Side-chain swaps in an antibody Fv against a DUF2283 domain

The Fv covered a surface with two contrasting parts. Its heavy chain (VH) lay against an acidic helix, while its light chain (VL) spread over neighbouring loops and strands rich in isoleucine, leucine and proline. The target was a DUF2283 domain-containing protein from Chloroflexota. Every structure and binding outcome here came from computation, and none was measured.

Target sequence: MKIKHDKKADAIYIYLNNKSYAYGKDLDDERRIDYAVDNIPVGIELLNVSKGVKIEGLPLVEEIADALESRGIKIYQLKPNS

Starting Fv: VH: QVQLQQSDAELVKPGASVKISCKASGYTSTSNFIHWAKQKPEQGLEWIGYIYINIDSAKYNEKFKGKATLTADKSSSTAYMQLNSLTSEDSAVYFCKRGGDSHWGQGTTLTVSS VL: DIQMTQSPASLSVSVGETVTITCRASENAFLYIAWYQQKQGKSPQLLVYAASSLADGVPSRFSGSGSGTQYSLKINSLQSEDFGSYYCQHYWDGVWTFGGGTRLEIK

A model of the two together, with the target as the first chain:
């Protein structure tokens, strides 16, 4: 897993593996998962990261959450326990 | 190297509450997901939920909402699970596990007996 | 939440045989499948993650495979230390779902 932080764009791209990109799907306005042709996630695009990153719905969320926090990026969950 | 040490076995009466601990060693300031699972005798594993120690945020299997409460103490790297309104159906071994690696706690046996 | 259906529930086999355990997911699991071995009275041990990646120190006679909704664990040339219980697990967004387990017993 490789993480690239473009501070000027306030964006992070996470490379999950070396498979070739085929298509992406938005989780919301600030988060997209990119997929290979075999539907395996290959990357994650995160926008507006200085305002915090919602981690709900991300693949490999445990590794991503720890990596983002180690870089000083705030993370949060959306759903309260009900 | 990371180790997870769970609290000792408990023998309790129906209707009581119990709090099981899971202490992580080998890391101090990094965030961690600590998961909890239940295993009744001769039965399979059932996920209860996790606590993300660094932001004290929990997520639960719907089946365990109201039964289990997950908390953490970041300063001691300890996760806790409180089980309420105990019945014989809660008699099980409870495991904690750090997400993202292979380390499991040794298990805590809970016996609820009248 | 995704449901995991594991089969068989139990299996009696001899040392040296080849065993296949199957898990079916209720929806596409995107290869986020792990397999665990559990000896009686012990904690589970990770065998396979990401459907086919062998965990460190796990013998090469173990292999995972599958895609979509169908996943399998294969044990070639079964050894006496391989008897015990086996569980599949789907993991996504920090949520875990275990299969019902397979008890592997000596014949």
């Amino acid at each position: 897993m490789k993480i690239k932080h473009d501070k000027k764009a306030d964006a992070i791209y996470i490379y999950l593996n070396n498979k070739s990109y085929a298509y992406g799907k938005d989780l919301d306005d600030e988060r997209r998962i990119d997929y290979a042709v075999d539907n395996i996630p290959v990357g994650i695009e995160l926008l507006n990261v200085s305002k915090g990153v919602k981690i709900e719905g991300l693949p490999l969320v445990e590794e991503i959450a720890d990596a983002l926090e180690s870089r000083g990026i705030k993370i949060y969950q959306l759903k309260p326990n009900s | 190297q990371v180790q997870l040490q769970q609290s000792d076995a408990e023998l309790v009466k129906p209707g009581a509450s119990v709090k099981i601990s899971c202490k992580a060693s080998g890391y101090t300031s990094t965030s961690n997901f600590i998961h909890w699972a239940k295993q009744k005798p001769e039965q399979g594993l059932e996920w209860i939920g996790y606590i993300y120690i660094n932001i004290d945020s929990a997520k639960y299997n719907e089946k365990f909402k109201g039964k289990a409460t997950l908390t953490a103490d970041k300063s001691s790297s300890t996760a806790y699970m409180q089980l309420n309104s105990l019945t014989s159906e809660d008699s099980a071994v409870y495991f904690c596990k750090r997400g993202g690696d292979s380390h499991w706690g040794q298990g805590t046996t809970l016996t609820v007996s009248s | 939440d995704i449901q995991m259906t594991q089969s068989p529930a139990s299996l009696s086999v001899s040392v040296g045989e080849t065993v296949t355990i199957t898990c079916r997911a209720s929806e596409n699991a995107f290869l986020y499948i792990a397999w665990y071995q559990q000896k009686q009275g012990k904690s589970p041990q990770l065998l396979v993650y990401a459907a086919s990646s062998l965990a460190d120190g796990v013998p090469s006679r173990f292999s995972g495979s599958g895609s979509g909704t169908q996943y399998s664990l294969k044990i070639n040339s079964l050894q006496s230390e391989d008897f015990g219980s086996y569980y599949c697990q789907h993991y996504w967004d920090g949520v875990w779902t275990f299969g019902g387990g397979t008890r592997l017993e000596i014949k």

Numbering ran sequentially along each chain. Binder residues are marked VH or VL, and unmarked residues belong to the target. Each trial was built on and compared with the incumbent, the best design up to that point.

Trial 1 paired VH S31→D with VL G94→A. The serine had hydrogen-bonded to D66, and the glycine had grazed V61 and E62. Predicted affinity decreased. The variant could not be placed reliably on the target. An aspartate facing D66 would probably be repelled, though the added methyl at VL 94 may also have crowded the interface.

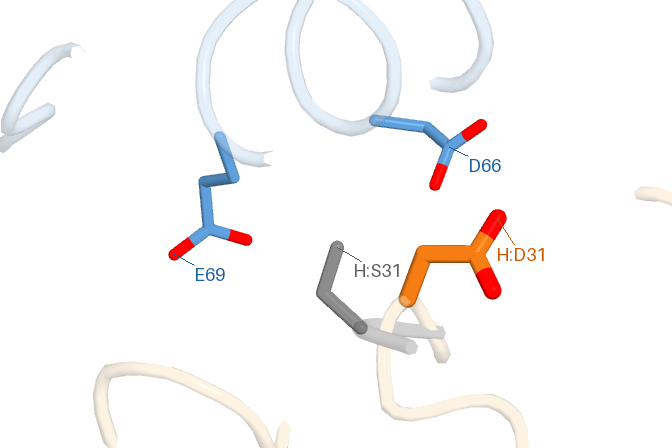
VH S31→D near D66 and E69, with the old side chain gray, the new one orange and target residues blue. In every panel, a dashed line is a polar contact in that particular model; the discussion ignores those that don't recur across predictions.

Trial 2 tested VH Y50→R, replacing a tyrosine that hydrogen-bonded to Q77. Predicted affinity fell sharply, and no dependable binding arrangement emerged. Arginine might seem suited to an acidic target, but its length and charge may have fitted poorly at this spot.

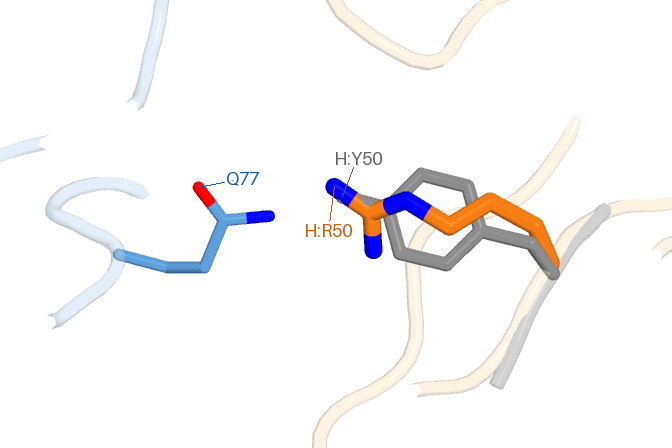
VH Y50→R near Q77, overlaid on the incumbent's pose.

Trial 3 combined VH G99→A and VL L31→S. The glycine had only brushed E62, while the leucine had rested against I40. Predicted affinity was essentially unchanged, and the incumbent stayed. The alanine leaned on E62, but the serine found no lasting partner. VL W92 gained a backbone hydrogen bond with L60, VH H35 stopped packing against E62, and VL D93 lost its bond to the G57 backbone. Gains and losses may have cancelled.

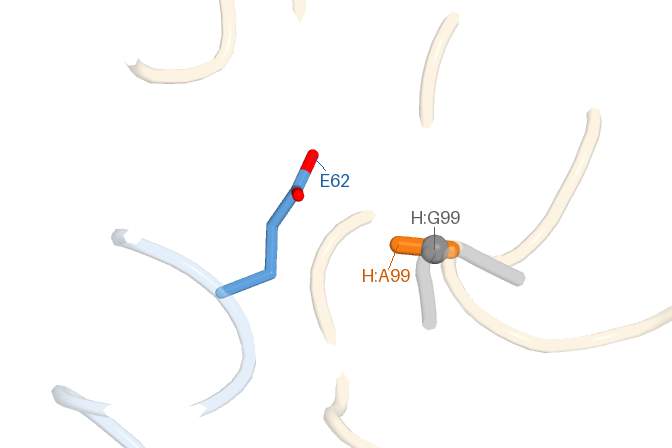
VH G99→A beside E62.

In trial 4 the swaps were VH Y52→F and VL W92→E. The tyrosine had lain against A65, E69 and I75 and hydrogen-bonded to D66 and E69. The tryptophan had covered I33, P41 and P59. A large decrease in predicted affinity followed, with no trustworthy pose. One swap removed a hydroxyl from between two carboxylates and the other put a charge on a hydrophobic patch, so either could have been responsible.

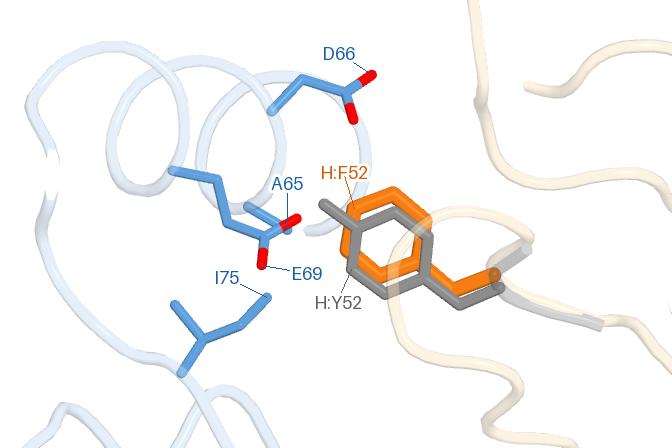
VH Y52→F with A65, D66, E69 and I75, overlaid on the incumbent's pose.

Trial 5 made the swap VH S57→L, where the serine had just reached Q77. Predicted affinity went down. Yet the leucine settled against Q77, as did VH K59, and VH I55 met I75. These added contacts did not explain the decrease.

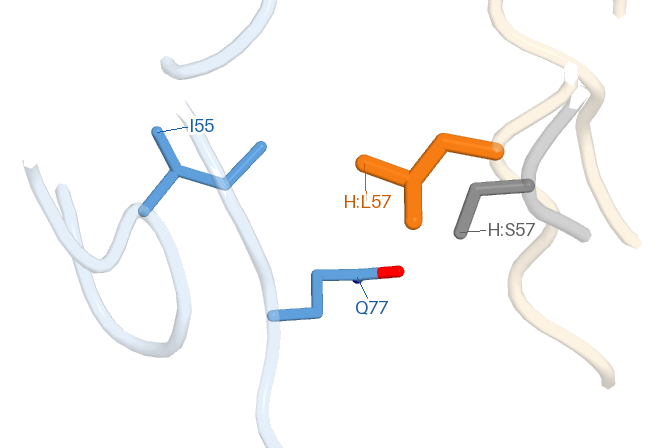
VH S57→L near the target's I55 and Q77.

Trial 6 introduced VH G100→S and VL F30→Y. The glycine's backbone had hydrogen-bonded to E62, and the phenylalanine had sat against N39 and P41. Predicted affinity increased, and the pair entered the incumbent. The serine kept the backbone bond, while the tyrosine added Y35 to the ring's earlier contacts. VH T30 and the VH S31 backbone gained hydrogen bonds to D66, although VH H35 lost its packing against E62. Broader contact on both parts of the surface plausibly helped, but the two swaps' shares were unknown.

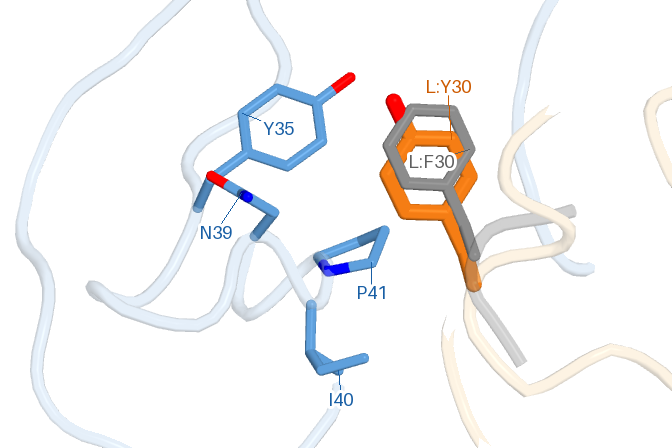
VL F30→Y among Y35, N39, I40 and P41.

Trial 7 tested VL Y32→M at a ring that had pressed against P41, P59 and L60. Predicted affinity rose substantially, making this variant the incumbent. The methionine touched I40 and L60. As the only swap, it could be credited with the gain. A flexible, nonpolar side chain probably fitted among these hydrophobic residues better than a rigid ring with a polar tip.

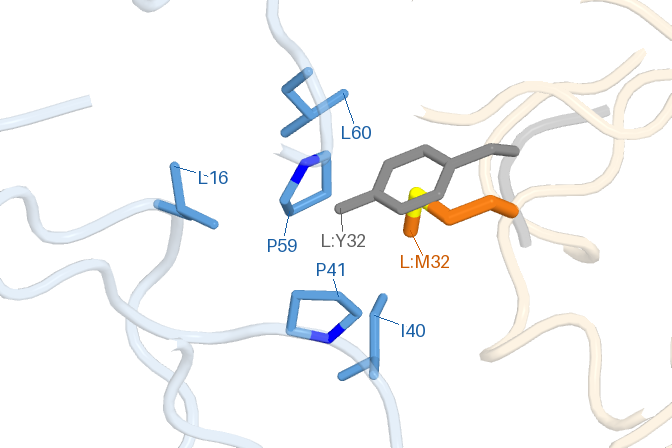
VL Y32→M with L16, I40, P41, P59 and L60.

Trial 8 joined VH S57→N to VL W92→V. The serine had been at the fringe of Q77. The tryptophan had covered I33, P41 and P59 and by then also hydrogen-bonded to the G57 backbone. Predicted affinity dropped steeply, and the complex could not be modelled with confidence. Valine is hydrophobic but likely too small to span that patch, and its side chain cannot donate a hydrogen bond. The asparagine may have contributed too.

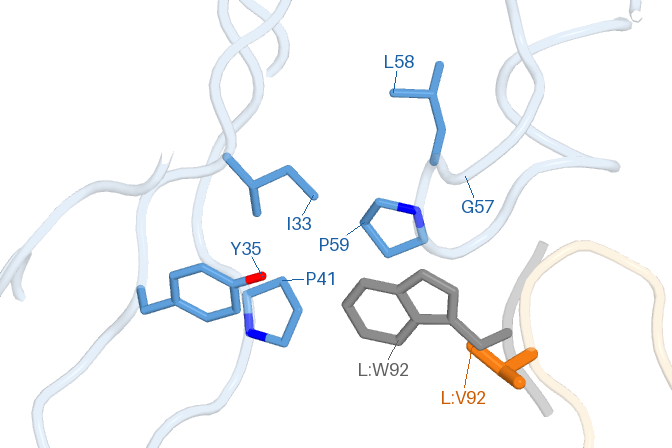
VL W92→V with I33, Y35, P41, G57, L58 and P59.

Trial 9 brought together VH S100→R and VL D93→L. In the incumbent, the serine only grazed E62. The aspartate lay against E56 and G57, despite sharing the charge of E56, and hydrogen-bonded to the G57 backbone and, through its own backbone, to that of L58. The decrease in predicted affinity was large, and no reliable pose was found. Any relief from charge repulsion may have been outweighed by disrupting those bonds, or arginine may have been too bulky beside the helix.

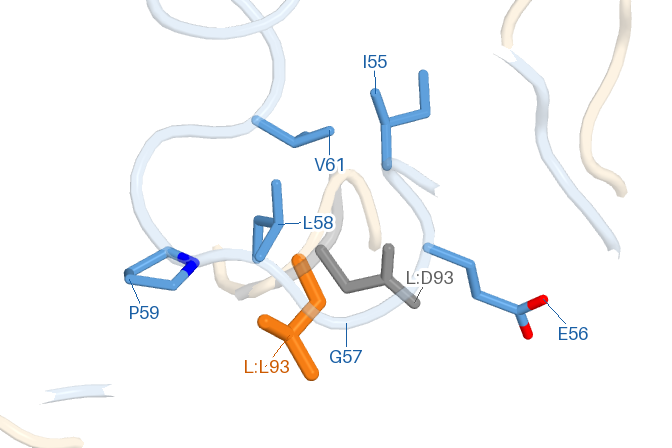
VL D93→L beside the target's I55 to P59 and V61.

Trial 10 applied VL Y30→F and VL Y91→T. By this stage VL Y30 hydrogen-bonded to K25 and touched Y35 and N39, whereas VL Y91 made only glancing contact with L60. Predicted affinity decreased greatly. The phenylalanine retained only Y35, the threonine had no consistent partner, and VL M32 came away from I40. The missing hydroxyl accounted for the lost K25 bond, but the overall decrease could not be assigned to one swap.

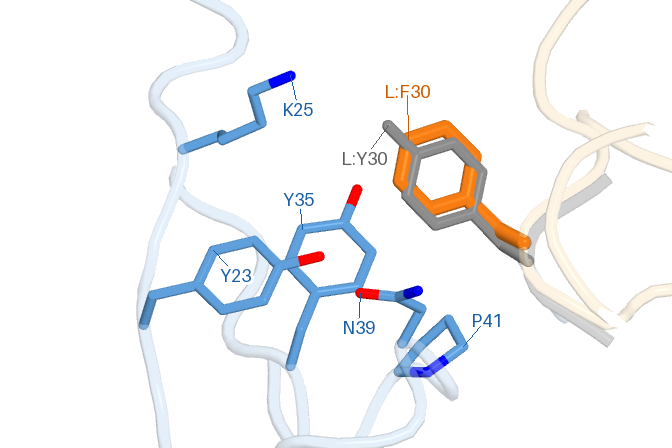
VL Y30→F with Y23, K25, Y35, N39 and P41.

Trial 11 tried VH Y50→N, at the tyrosine bonded to Q77. Predicted affinity held about level, and the swap was not kept. The asparagine made no persistent contact with the target, so the Q77 bond appeared dispensable. This suggested that the arginine in trial 2 had done harm through its own size or charge.

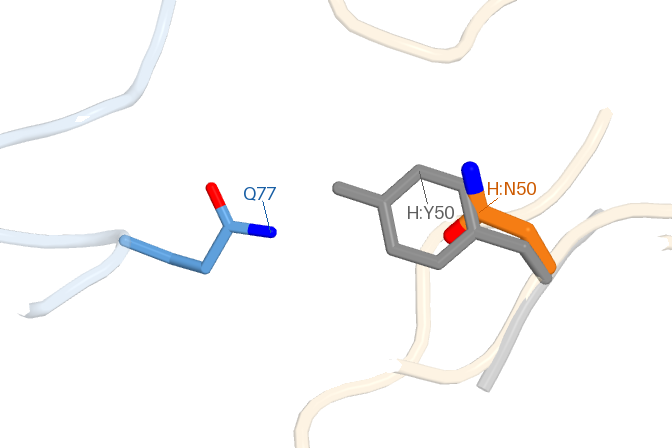
VH Y50→N near Q77.

Trial 12 made the swap VL G94→D, where the glycine had lightly touched V61. There was a large fall in predicted affinity, and the binding arrangement became uncertain. Aspartate would bring bulk and negative charge close to V61 and E62. Since the alanine variant in trial 1 had also lost ground, this position may have needed glycine's small size or backbone freedom.

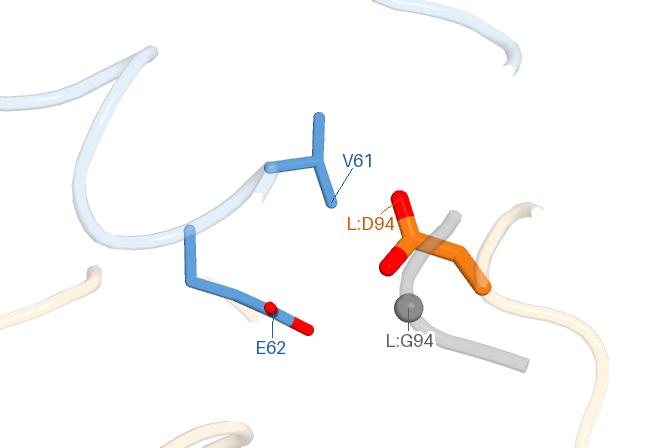
VL G94→D near V61 and E62.

Trial 13 tested VH S100→N, replacing the serine that skimmed E62. Predicted affinity hardly moved, so the serine remained. The asparagine rested against E63, and VH Y52 regained a hydrogen bond to D66. The position seemed to tolerate a modest neutral side chain, though the new contacts brought no clear benefit.

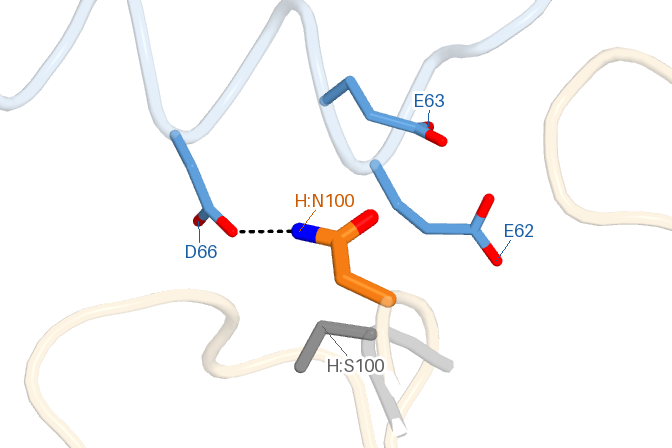
VH S100→N with E62, E63 and D66.

In trial 14, VL Y91→F took the hydroxyl off a ring that had scarcely touched L60. Predicted affinity decreased sharply. The phenylalanine still grazed L60, but VL M32 lost I40, as in trial 10. The tyrosine hydroxyl may therefore have helped hold the neighbouring loop in shape. The swap at VL 91 might likewise have been enough to explain trial 10.

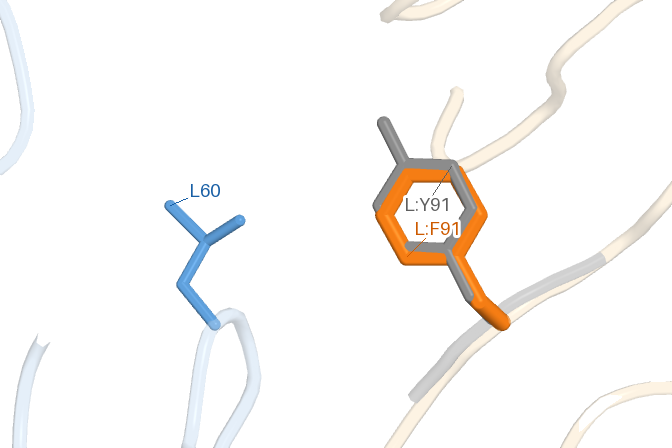
VL Y91→F beside L60.

Trial 15 combined VH H35→N and VH Y50→T, whose original residues had hydrogen-bonded to E62 and Q77 respectively. Predicted affinity ended far lower. Both bonds disappeared, and each new residue only brushed E62. Because the Q77 bond had been expendable in trial 11, losing the histidine was the likelier cause, although threonine was never tested alone.

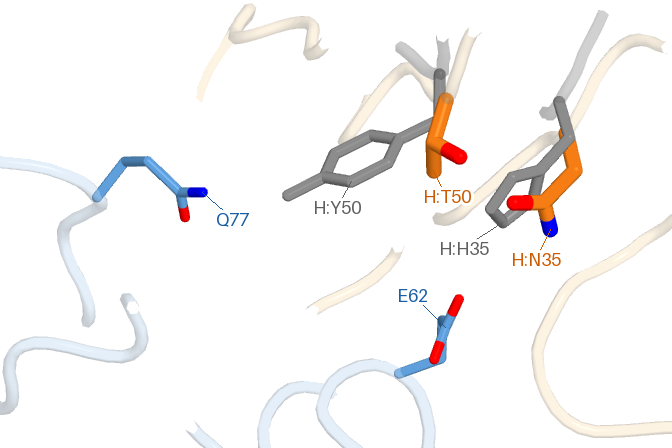
VH H35→N and VH Y50→T with E62 and Q77.

Trial 16 paired VH N54→P with VL A50→L. The asparagine had both touched and hydrogen-bonded to E69, while the alanine had no regular target contact. The result was a decrease in predicted affinity. Proline stayed against E69 without bonding to it, and the leucine found no partner. VH Y52 traded its E69 bond for bonds to D66 and the A65 backbone, VH N32 bonded to D66, and VL M32 lost I40. The new bonds apparently did not make up for the losses at E69 and I40.

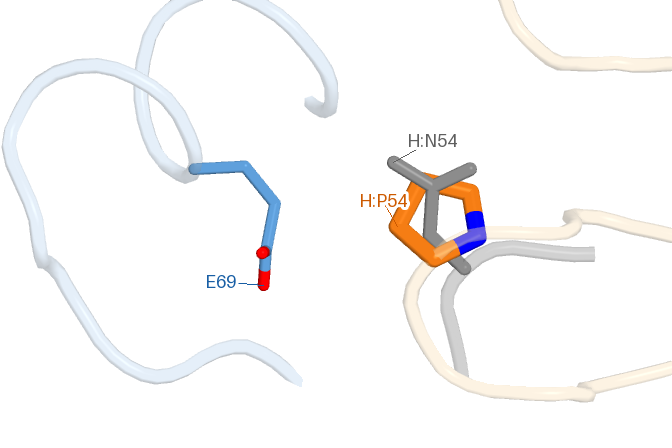
VH N54→P beside E69.

Trial 17 introduced VH G99→S and VL L31→M. The glycine had made slight contact with E62, and the leucine had rested on I40. Predicted affinity increased, and both swaps were kept. The serine lay against E62, while the methionine retained I40 and reached D38. Trial 3 had also filled the space at VH 99 but had given up I40, so preserving and extending that contact may have made the difference. Neither swap was tested separately.

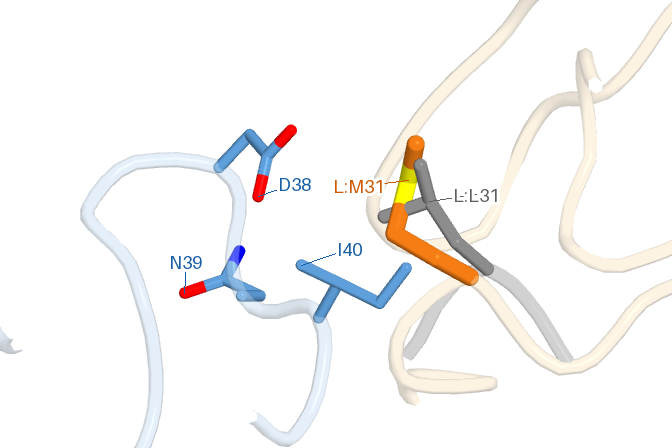
VL L31→M with D38, N39 and I40.

The design from trial 17 was the best overall, carrying VH G99→S and G100→S with VL F30→Y, L31→M and Y32→M. Its interface was modelled with confidence, and its predicted affinity was far above that of the starting Fv.

Final Fv: VH: QVQLQQSDAELVKPGASVKISCKASGYTSTSNFIHWAKQKPEQGLEWIGYIYINIDSAKYNEKFKGKATLTADKSSSTAYMQLNSLTSEDSAVYFCKRSSDSHWGQGTTLTVSS VL: DIQMTQSPASLSVSVGETVTITCRASENAYMMIAWYQQKQGKSPQLLVYAASSLADGVPSRFSGSGSGTQYSLKINSLQSEDFGSYYCQHYWDGVWTFGGGTRLEIK

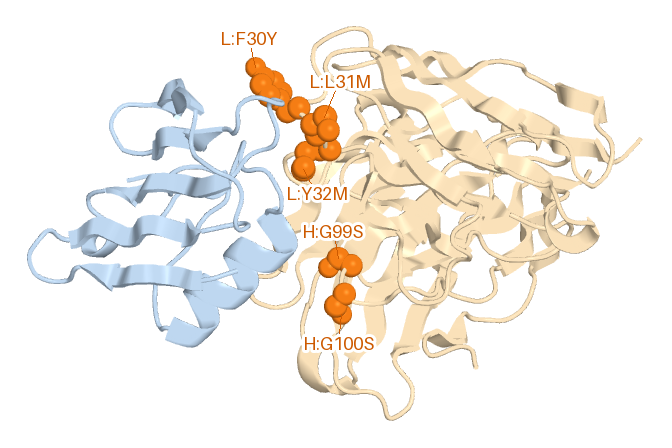
The whole final complex, with the target pale blue, the binder pale orange and side chains that differ from the start as orange spheres.

On the acidic helix, the predictions favored neutral hydrogen-bond donors: VH H35 for E62, VH S31 and Y52 for D66, and VH Y52 and N54 for E69. VH F33 covered E62 and A65, and small neutral residues suited VH 99 and 100. The bond from VH Y50 to Q77 appeared optional.

On the loops and strands, the predictions favored flexible hydrophobic side chains around I40, most clearly methionine at VL 32, accompanied by methionine at VL 31. The best design also kept a broad ring at VL 92 over I33, P41 and P59, a tyrosine at VL 30 reaching K25 and Y35, and VL D93 bonded to the backbone of G57 and L58. Several of these preferences rested only on paired swaps.

The predictions argued against adding acidic residues near the helix, placing arginine at VH 50, or putting leucine at VH 57. They also favored leaving VL Y91 and G94 alone, since single swaps at both were costly despite how little either residue touched the target.